The binder covers a largely helical face of a bacterial type II toxin of the RelE/ParE family, where acidic side chains lie among hydrophobic and polar ones. The binder is a nanobody, numbered sequentially along its chain. All structures and outcomes here are computed predictions about the interface, not measurements.

Target: MSLPVRTTRESDEQIRQIDDWWRTNRPTAPDLFLHELTTAFEIIGDAPYIGRAYRRSPIPATRRFLLAACRYHVYYVPQTSDVIVLAVWHARRGAGPPLRVS

Starting design: QVQLVESGGGLVQAGGSLRLSCAASGSISSINRMGWYRQAPGKERELVAAISIGLGVAYYADSVKGRFTISRDNAKNTVYLQMNSLKPEDTAVYYCAAKLYGESGKYWGQGTQVTVSS

Predicted structure:
């Protein structure tokens, strides 16, 4: 059974900004980010614990899923009836996205 | 419209290997990704492995990582699931699935039985 995947105001804005960037700056592959993101949301809904635990988060049970082609991470929390996407952030060492409970 | 035909299932002893194949036909240019799901008796169908057609990125359930490998032959529009180190808990009907661009649902094959005896 697949869980619905929801975004926050913050993650939705991040997604829009990244998608705009890809469409503008990668004209030979303008849909790459959104395509890989959409695939990732479907996979996460089918298998909510597929991402790796992300212990730096102030939000318990945060997981991180790599978008290997475009090199972003999806940060999310599986819940009883859905999955909440907290952030979409470029993969890099050290600091991650500014995650908050509210 | 897409048709999916699985093959390669069967009976195998624990520790053994099987290779499943799924051949796609029809409107195959619209396929976004293909994958394998399995359903054991009395359980829900679960994702095993998937591969993005355009990017070739593979995804695996934790229960099969390191044992199963999904791959694709672009020329034949076929995906494979190489299953190594099989366990009795891998016993299930395995279904090939395809997700098309712009569609919300998946297309499914008829399934192929995999039985792992102890």
């Amino acid at each position: 059974m697949s869980l619905p995947v929801r975004t926050t105001r913050e993650s939705d804005e991040q997604i829009r900004q990244i998608d705009d960037w890809w469409r503008t700056n990668r004209p030979t592959a303008p849909d790459l980010f959104l395509h890989e993101l959409t695939t990732a949301f479907e996979i996460i809904g089918d298998a909510p614990y597929i991402g790796r635990a992300y212990r730096r988060s102030p939000i318990p049970a945060t997981r991180r899923f790599l978008l290997a082609a475009c090199r972003y991470h999806v940060y999310y929390v599986p819940q009883t009836s859905d999955v909440i996407v907290l952030a979409v952030w470029h993969a890099r060492r050290g600091a991650g996205p500014p995650l908050r409970v509210s | 419209q897409v048709q999916l035909v699985e093959s390669g299932g069967g009976l195998v002893q624990a520790g053994g290997s099987l290779r499943l194949s799924c051949a796609a036909s029809g409107s195959i240019s619209s396929i976004n990704r293909m994958g394998w799901y399995r359903q054991a008796p009395g359980k829900e169908r679960e994702l095993v492995a998937a591969i993005s057609i355009g990017l070739g990125v593979a995804y695996y359930a934790d229960s099969v990582k390191g044992r199963f490998t999904i791959s694709r032959d672009n020329a034949k529009n076929t995906v494979y699931l190489q299953m190594n180190s099989l366990k009795p808990e891998d016993t299930a009907v395995y279904y090939c699935a395809a997700k098309l661009y712009g569609e919300s649902g998946k297309y499914w094959g008829q399934g192929t039985q995999v039985t792992v005896s102890s």

## Trial 1: Asn32 to Met

The binder's Asn32, in CDR1, hydrogen-bonds to the target's His35. Does Met hurt or help predicted binding?

Prediction: It hurts. No reliable pose emerges, perhaps because Met cannot keep that bond. The starting sequence remains the working design, which changes only when a variant improves on it.

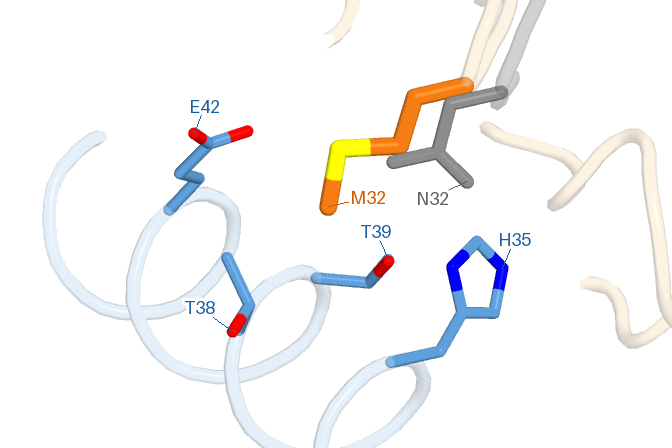
Asn32 to Met near target His35, Thr38, Thr39 and Glu42, with the old side chain gray, the new orange and the target blue. Only one of the repeated predictions is pictured each time, with dashes for its possible hydrogen bonds; a bond that most other predictions lack is treated as absent in the text.

## Trial 2: Leu55 to Glu

The binder's Leu55, in CDR2, rests against target Leu32, His35 and Glu36. Would you expect Glu to help engagement?

Prediction: No, engagement seems unaffected. Glu55 still touches Leu32 and hydrogen-bonds to His35, while binder Tyr59 loses target Thr39. The new bond may offset the lost packing.

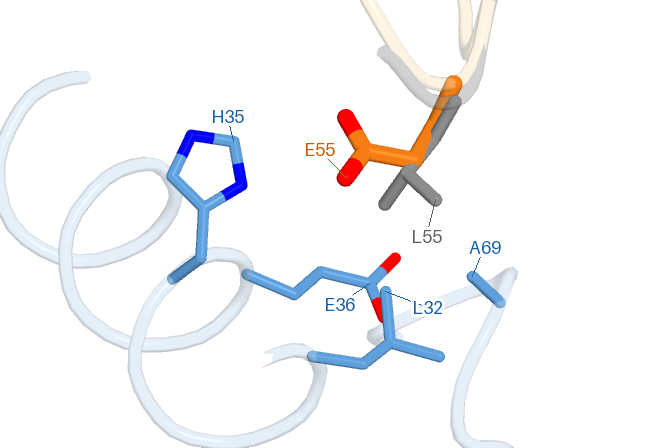
Leu55 to Glu beside target Leu32, His35 and Glu36.

## Trial 3: Tyr59 to Arg, Tyr101 to Arg

Binder Tyr59, in CDR2, lies against target Thr39, Ile43 and Phe65, while Tyr101, in CDR3, grazes His35. Is the double Arg variant predicted to bind more tightly or loosely?

Prediction: Far more loosely, with no dependable pose. A charge probably suits Tyr59's hydrophobic surroundings poorly, though either mutation could be responsible.

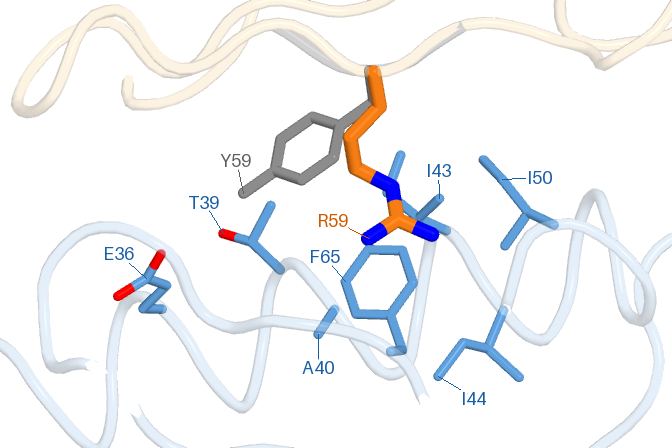
Tyr59 to Arg, overlaid on the earlier pose, near target Thr39, Ile43 and Phe65.

## Trial 4: Ala50 to Arg

Binder Ala50, in CDR2, has no consistent contact with the target. Is Arg harmful or helpful?

Prediction: Very harmful, apparently. The complex cannot be modelled with confidence, possibly because there is no room for a long, charged side chain.

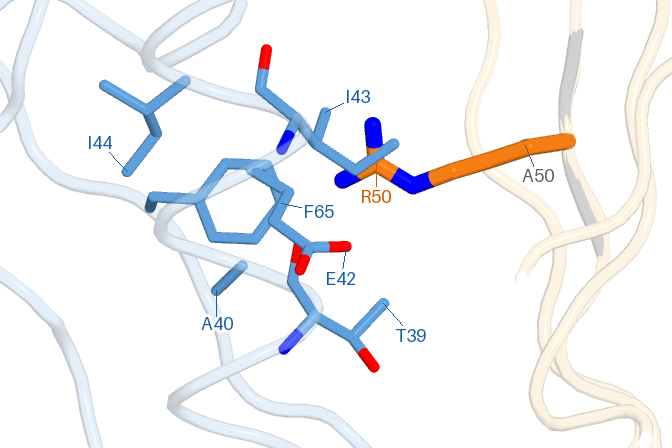
Ala50 to Arg, overlaid on the earlier pose, near target Thr39, Glu42 and Ile43.

## Trial 5: Leu55 to Ile, Lys106 to Asp

Binder Leu55 touches target Leu32, His35 and Glu36, and Lys106, in CDR3, forms a salt bridge with Asp46. Do these mutations hurt or help modelled binding?

Prediction: They hurt greatly, leaving the pose uncertain. Asp106 would plausibly repel Asp46, but the branching of Ile55 may also matter.

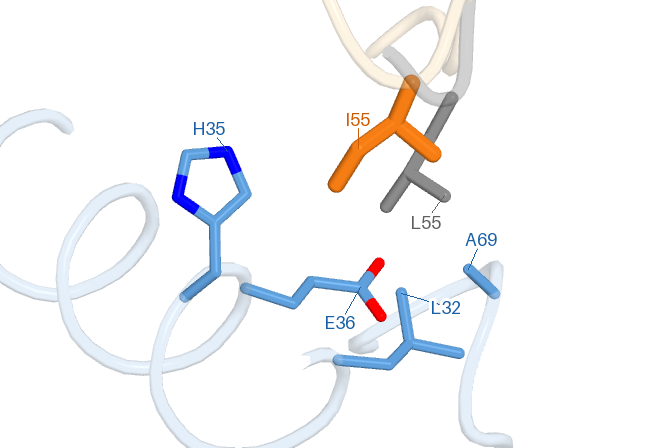
Leu55 to Ile beside target Leu32, His35 and Glu36.

## Trial 6: Ser30 to Asp, Arg33 to Lys

In CDR1, binder Ser30 makes no lasting target contact, while Arg33 lies against target Glu42 and forms a salt bridge with it. Would you expect this pair to help engagement?

Prediction: No, it should hinder engagement severely. No trustworthy pose appears. Lys keeps the positive charge, so its different shape or the added acid at position 30 may be at fault.

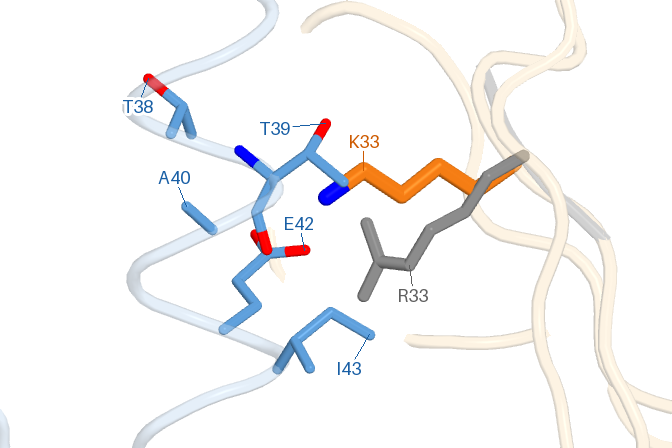
Arg33 to Lys, overlaid on the earlier pose, near target Thr39, Glu42 and Ile43.

## Trial 7: Gly54 to Arg

Binder Gly54, in CDR2, has no regular partner on the target. Is the Arg variant predicted to bind more tightly or loosely?

Prediction: Much more tightly. Arg54 forms a salt bridge with target Asp31 and lies against His35, so its length and charge likely extend the interface. It joins the working design.

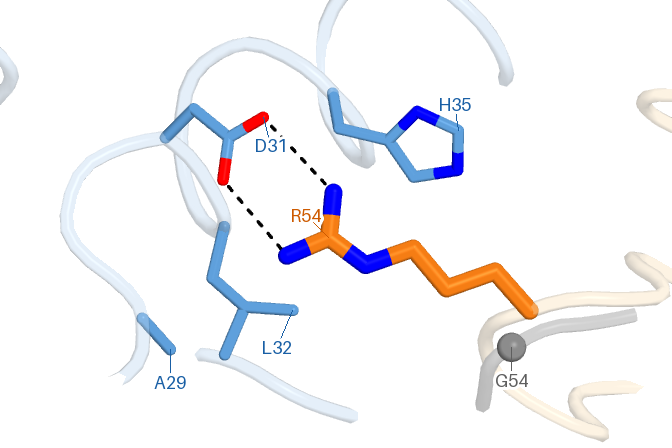
Gly54 to Arg near target Asp31 and His35.

## Trial 8: Ala50 to Phe, Arg54 to Lys

Binder Ala50 now brushes target Ile43, and Arg54 engages Asp31 and His35. Is this pair harmful or helpful?

Prediction: Very harmful, apparently, with no credible pose. Crowding at position 50 would fit trial 4 too, though Lys54 may also be a poor substitute for Arg.

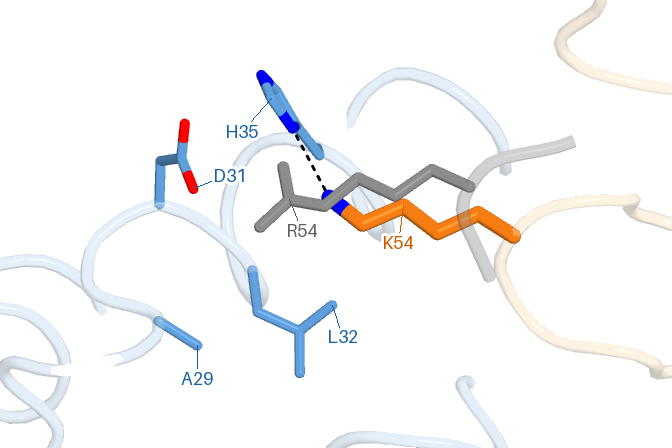
Arg54 to Lys near target Asp31 and His35.

## Trial 9: Asn32 to Met, Arg33 to Ile

Binder Asn32 now only skims target His35, Thr39 and Glu42, while Arg33 keeps its salt bridge to Glu42. Do these mutations hurt or help predicted binding?

Prediction: They help, and both enter the working design. Met32 settles against Thr38 and Thr39, and Ile33 against Thr39, Glu42 and Ile43. Binder Lys99 adds packing with Glu42. Broader nonpolar contact seems to outweigh the lost bridge. Met32 hurt in trial 1, so its effect apparently depends on Ile33, Arg54 or both.

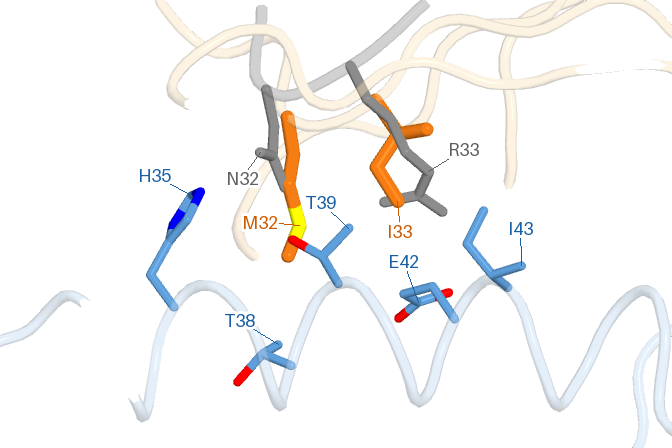
Asn32 to Met and Arg33 to Ile near target Thr38, Thr39, Glu42 and Ile43.

## Trial 10: Lys99 to Tyr

Binder Lys99, in CDR3, lies along target Glu42 and forms a salt bridge with it. Would you expect Tyr to help engagement?

Prediction: No, it should hinder engagement badly. Tyr99 meets Thr39 and Ile43 instead, and the pose shifts. Binder Met32 trades Thr38 and Thr39 for Glu36, and Ile33 loses Thr39. New framework contacts with target Met1 and Ile50 evidently do not compensate. The bridge probably anchors the pose.

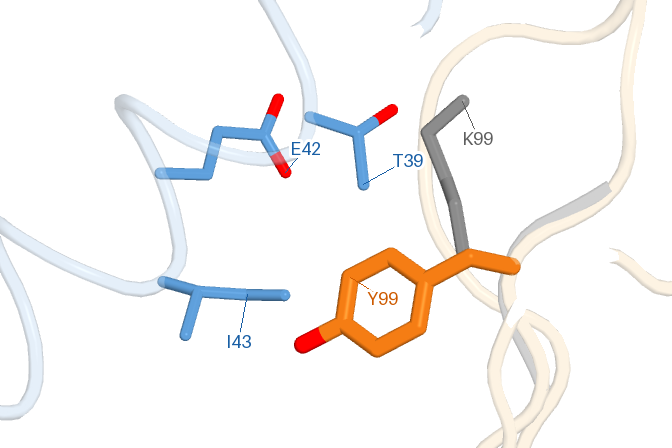
Lys99 to Tyr near target Thr39, Glu42 and Ile43, with the old binder overlaid on the new pose.

## Trial 11: Leu55 to Gly

Binder Leu55 still covers target Leu32, His35 and Glu36. Is the Gly variant predicted to bind more tightly or loosely?

Prediction: Far more loosely. Gly55 holds none of those contacts. Since Glu was tolerated, the position seems to need a side chain that reaches the helix, though not necessarily a hydrophobic one.

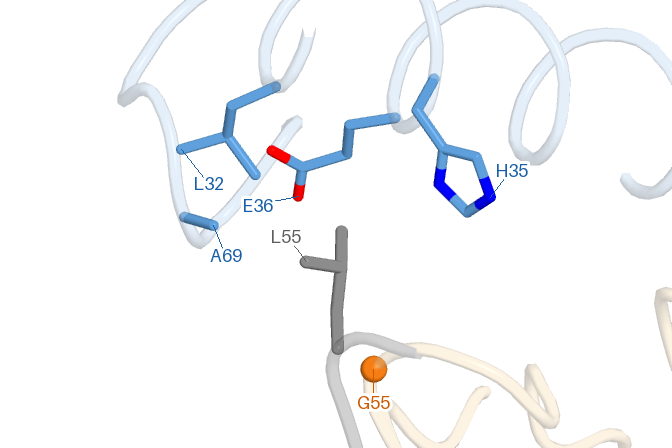
Leu55 to Gly beside target Leu32, His35 and Glu36.

## Trial 12: Met32 to Val

Binder Met32 rests on target Thr38 and Thr39. Is Val harmful or helpful?

Prediction: Harmful, apparently. Val32 keeps no stable contact, and binder Tyr101 loses its packing against His35. Val is probably too short to reach the threonines.

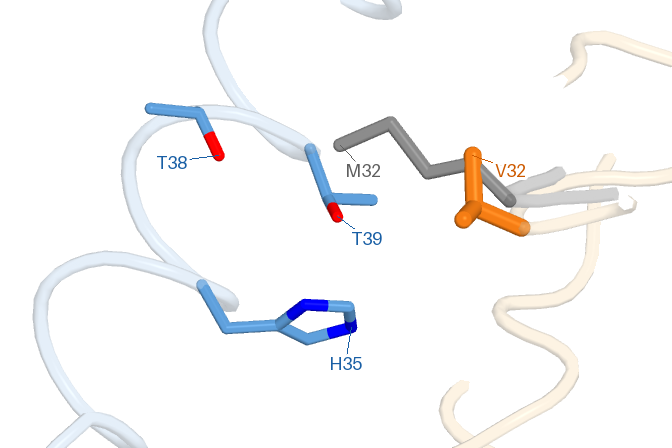
Met32 to Val near target His35, Thr38 and Thr39.

## Trial 13: Ser52 to Asp

Binder Ser52, in CDR2, lightly touches target His35 and Thr39. Does Asp hurt or help modelled binding?

Prediction: It helps. Asp52 fits against both residues and hydrogen-bonds to each, although binder Ile33 loses Ile43. The carboxylate likely bridges two donors that Ser could hardly reach. It joins the working design.

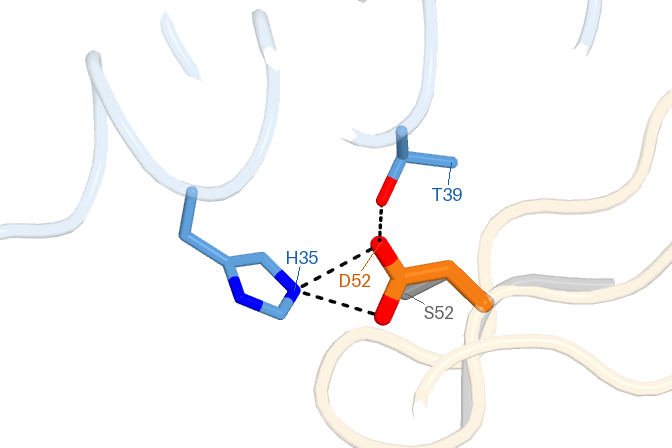
Ser52 to Asp beside target His35 and Thr39.

## Trial 14: Tyr101 to Phe

Binder Tyr101 now leans on target His35 and hydrogen-bonds to it. Would you expect Phe to help engagement?

Prediction: No, engagement seems unaffected. Phe101 has no persistent target contact, which suggests that the tyrosine's interactions add little. Tyr stays.

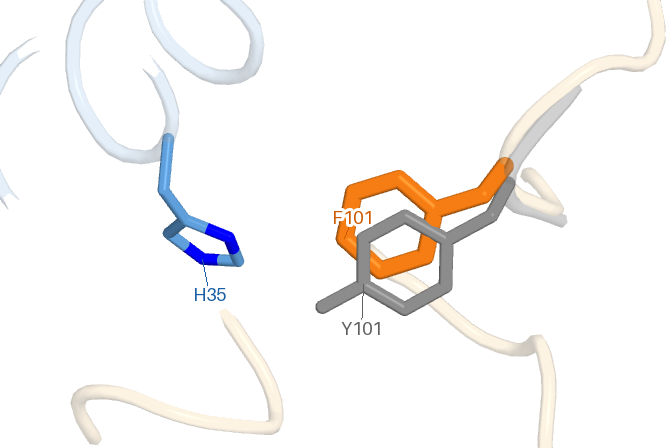
Tyr101 to Phe near target His35.

## Trial 15: Asp52 to Pro, Arg54 to Leu

Binder Asp52 hydrogen-bonds to target His35 and Thr39, and Arg54 pairs with Asp31 while touching His35. Is this variant predicted to bind more tightly or loosely?

Prediction: Much more loosely. Pro52 touches only Thr39, and Leu54 only His35. Binder Leu55 and Val57 gain target Ala69 and Ala68, respectively, while Tyr59 loses Thr39. The missing hydrogen bonds and salt bridge probably explain the drop, though the two mutations cannot be separated.

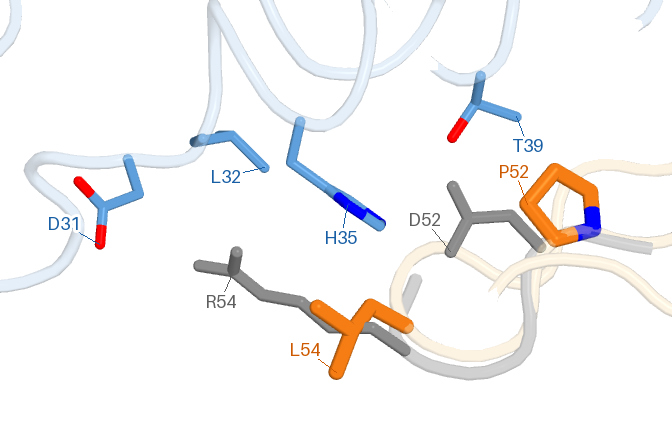
Asp52 to Pro and Arg54 to Leu near target Asp31, His35 and Thr39.

## Trial 16: Met32 to Lys

Binder Met32 now touches target His35, Thr38 and Thr39. Is Lys harmful or helpful?

Prediction: Neither, apparently. Lys32 lies against His35 and Thr39 and hydrogen-bonds to Thr38. Its long, flexible chain seems to do the same job, and Met stays.

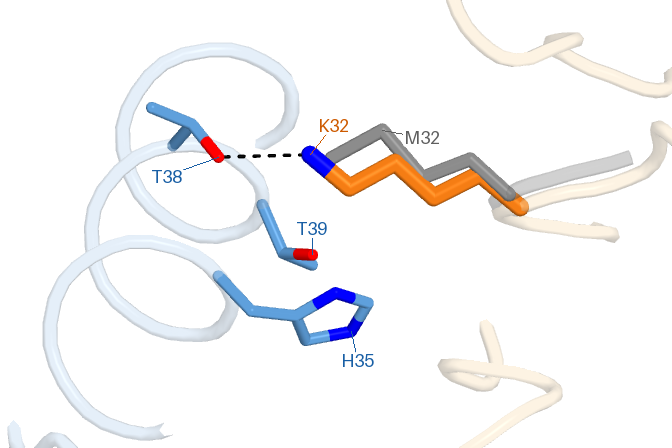
Met32 to Lys near target His35, Thr38 and Thr39.

## The resulting design

The best design carries Asn32 to Met, Arg33 to Ile, Ser52 to Asp and Gly54 to Arg. It is predicted to bind far better than the start, with a confidently modelled interface.

Final design: QVQLVESGGGLVQAGGSLRLSCAASGSISSIMIMGWYRQAPGKERELVAAIDIRLGVAYYADSVKGRFTISRDNAKNTVYLQMNSLKPEDTAVYYCAAKLYGESGKYWGQGTQVTVSS

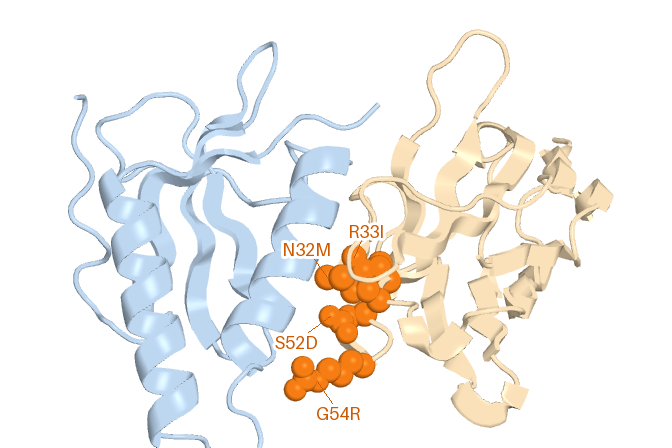
The final complex, with the target pale blue, the binder pale orange and the mutated side chains as orange spheres.

## What this target wants

The predictions favor positive charges facing the target's acids: binder Arg54 at Asp31, Lys99 at Glu42 and, less directly tested, Lys106 at Asp46, which framework Tyr37 also hydrogen-bonds. Between them, target His35 and Thr39 suit a hydrogen-bond acceptor such as binder Asp52.

Packing fills the rest. With Ile33 and Arg54 present, binder position 32 favors a long side chain, Met or Lys. Position 55 takes Leu or Glu, and Tyr59 covers the hydrophobic patch at target Ile43 and Phe65. Position 101 accepts Tyr or Phe.

The predictions argue against Val at binder position 32, Gly at 55, Tyr at 99 and bulk at 50. Arg59 and Asp106 are also suspect, though each appears only alongside another mutation.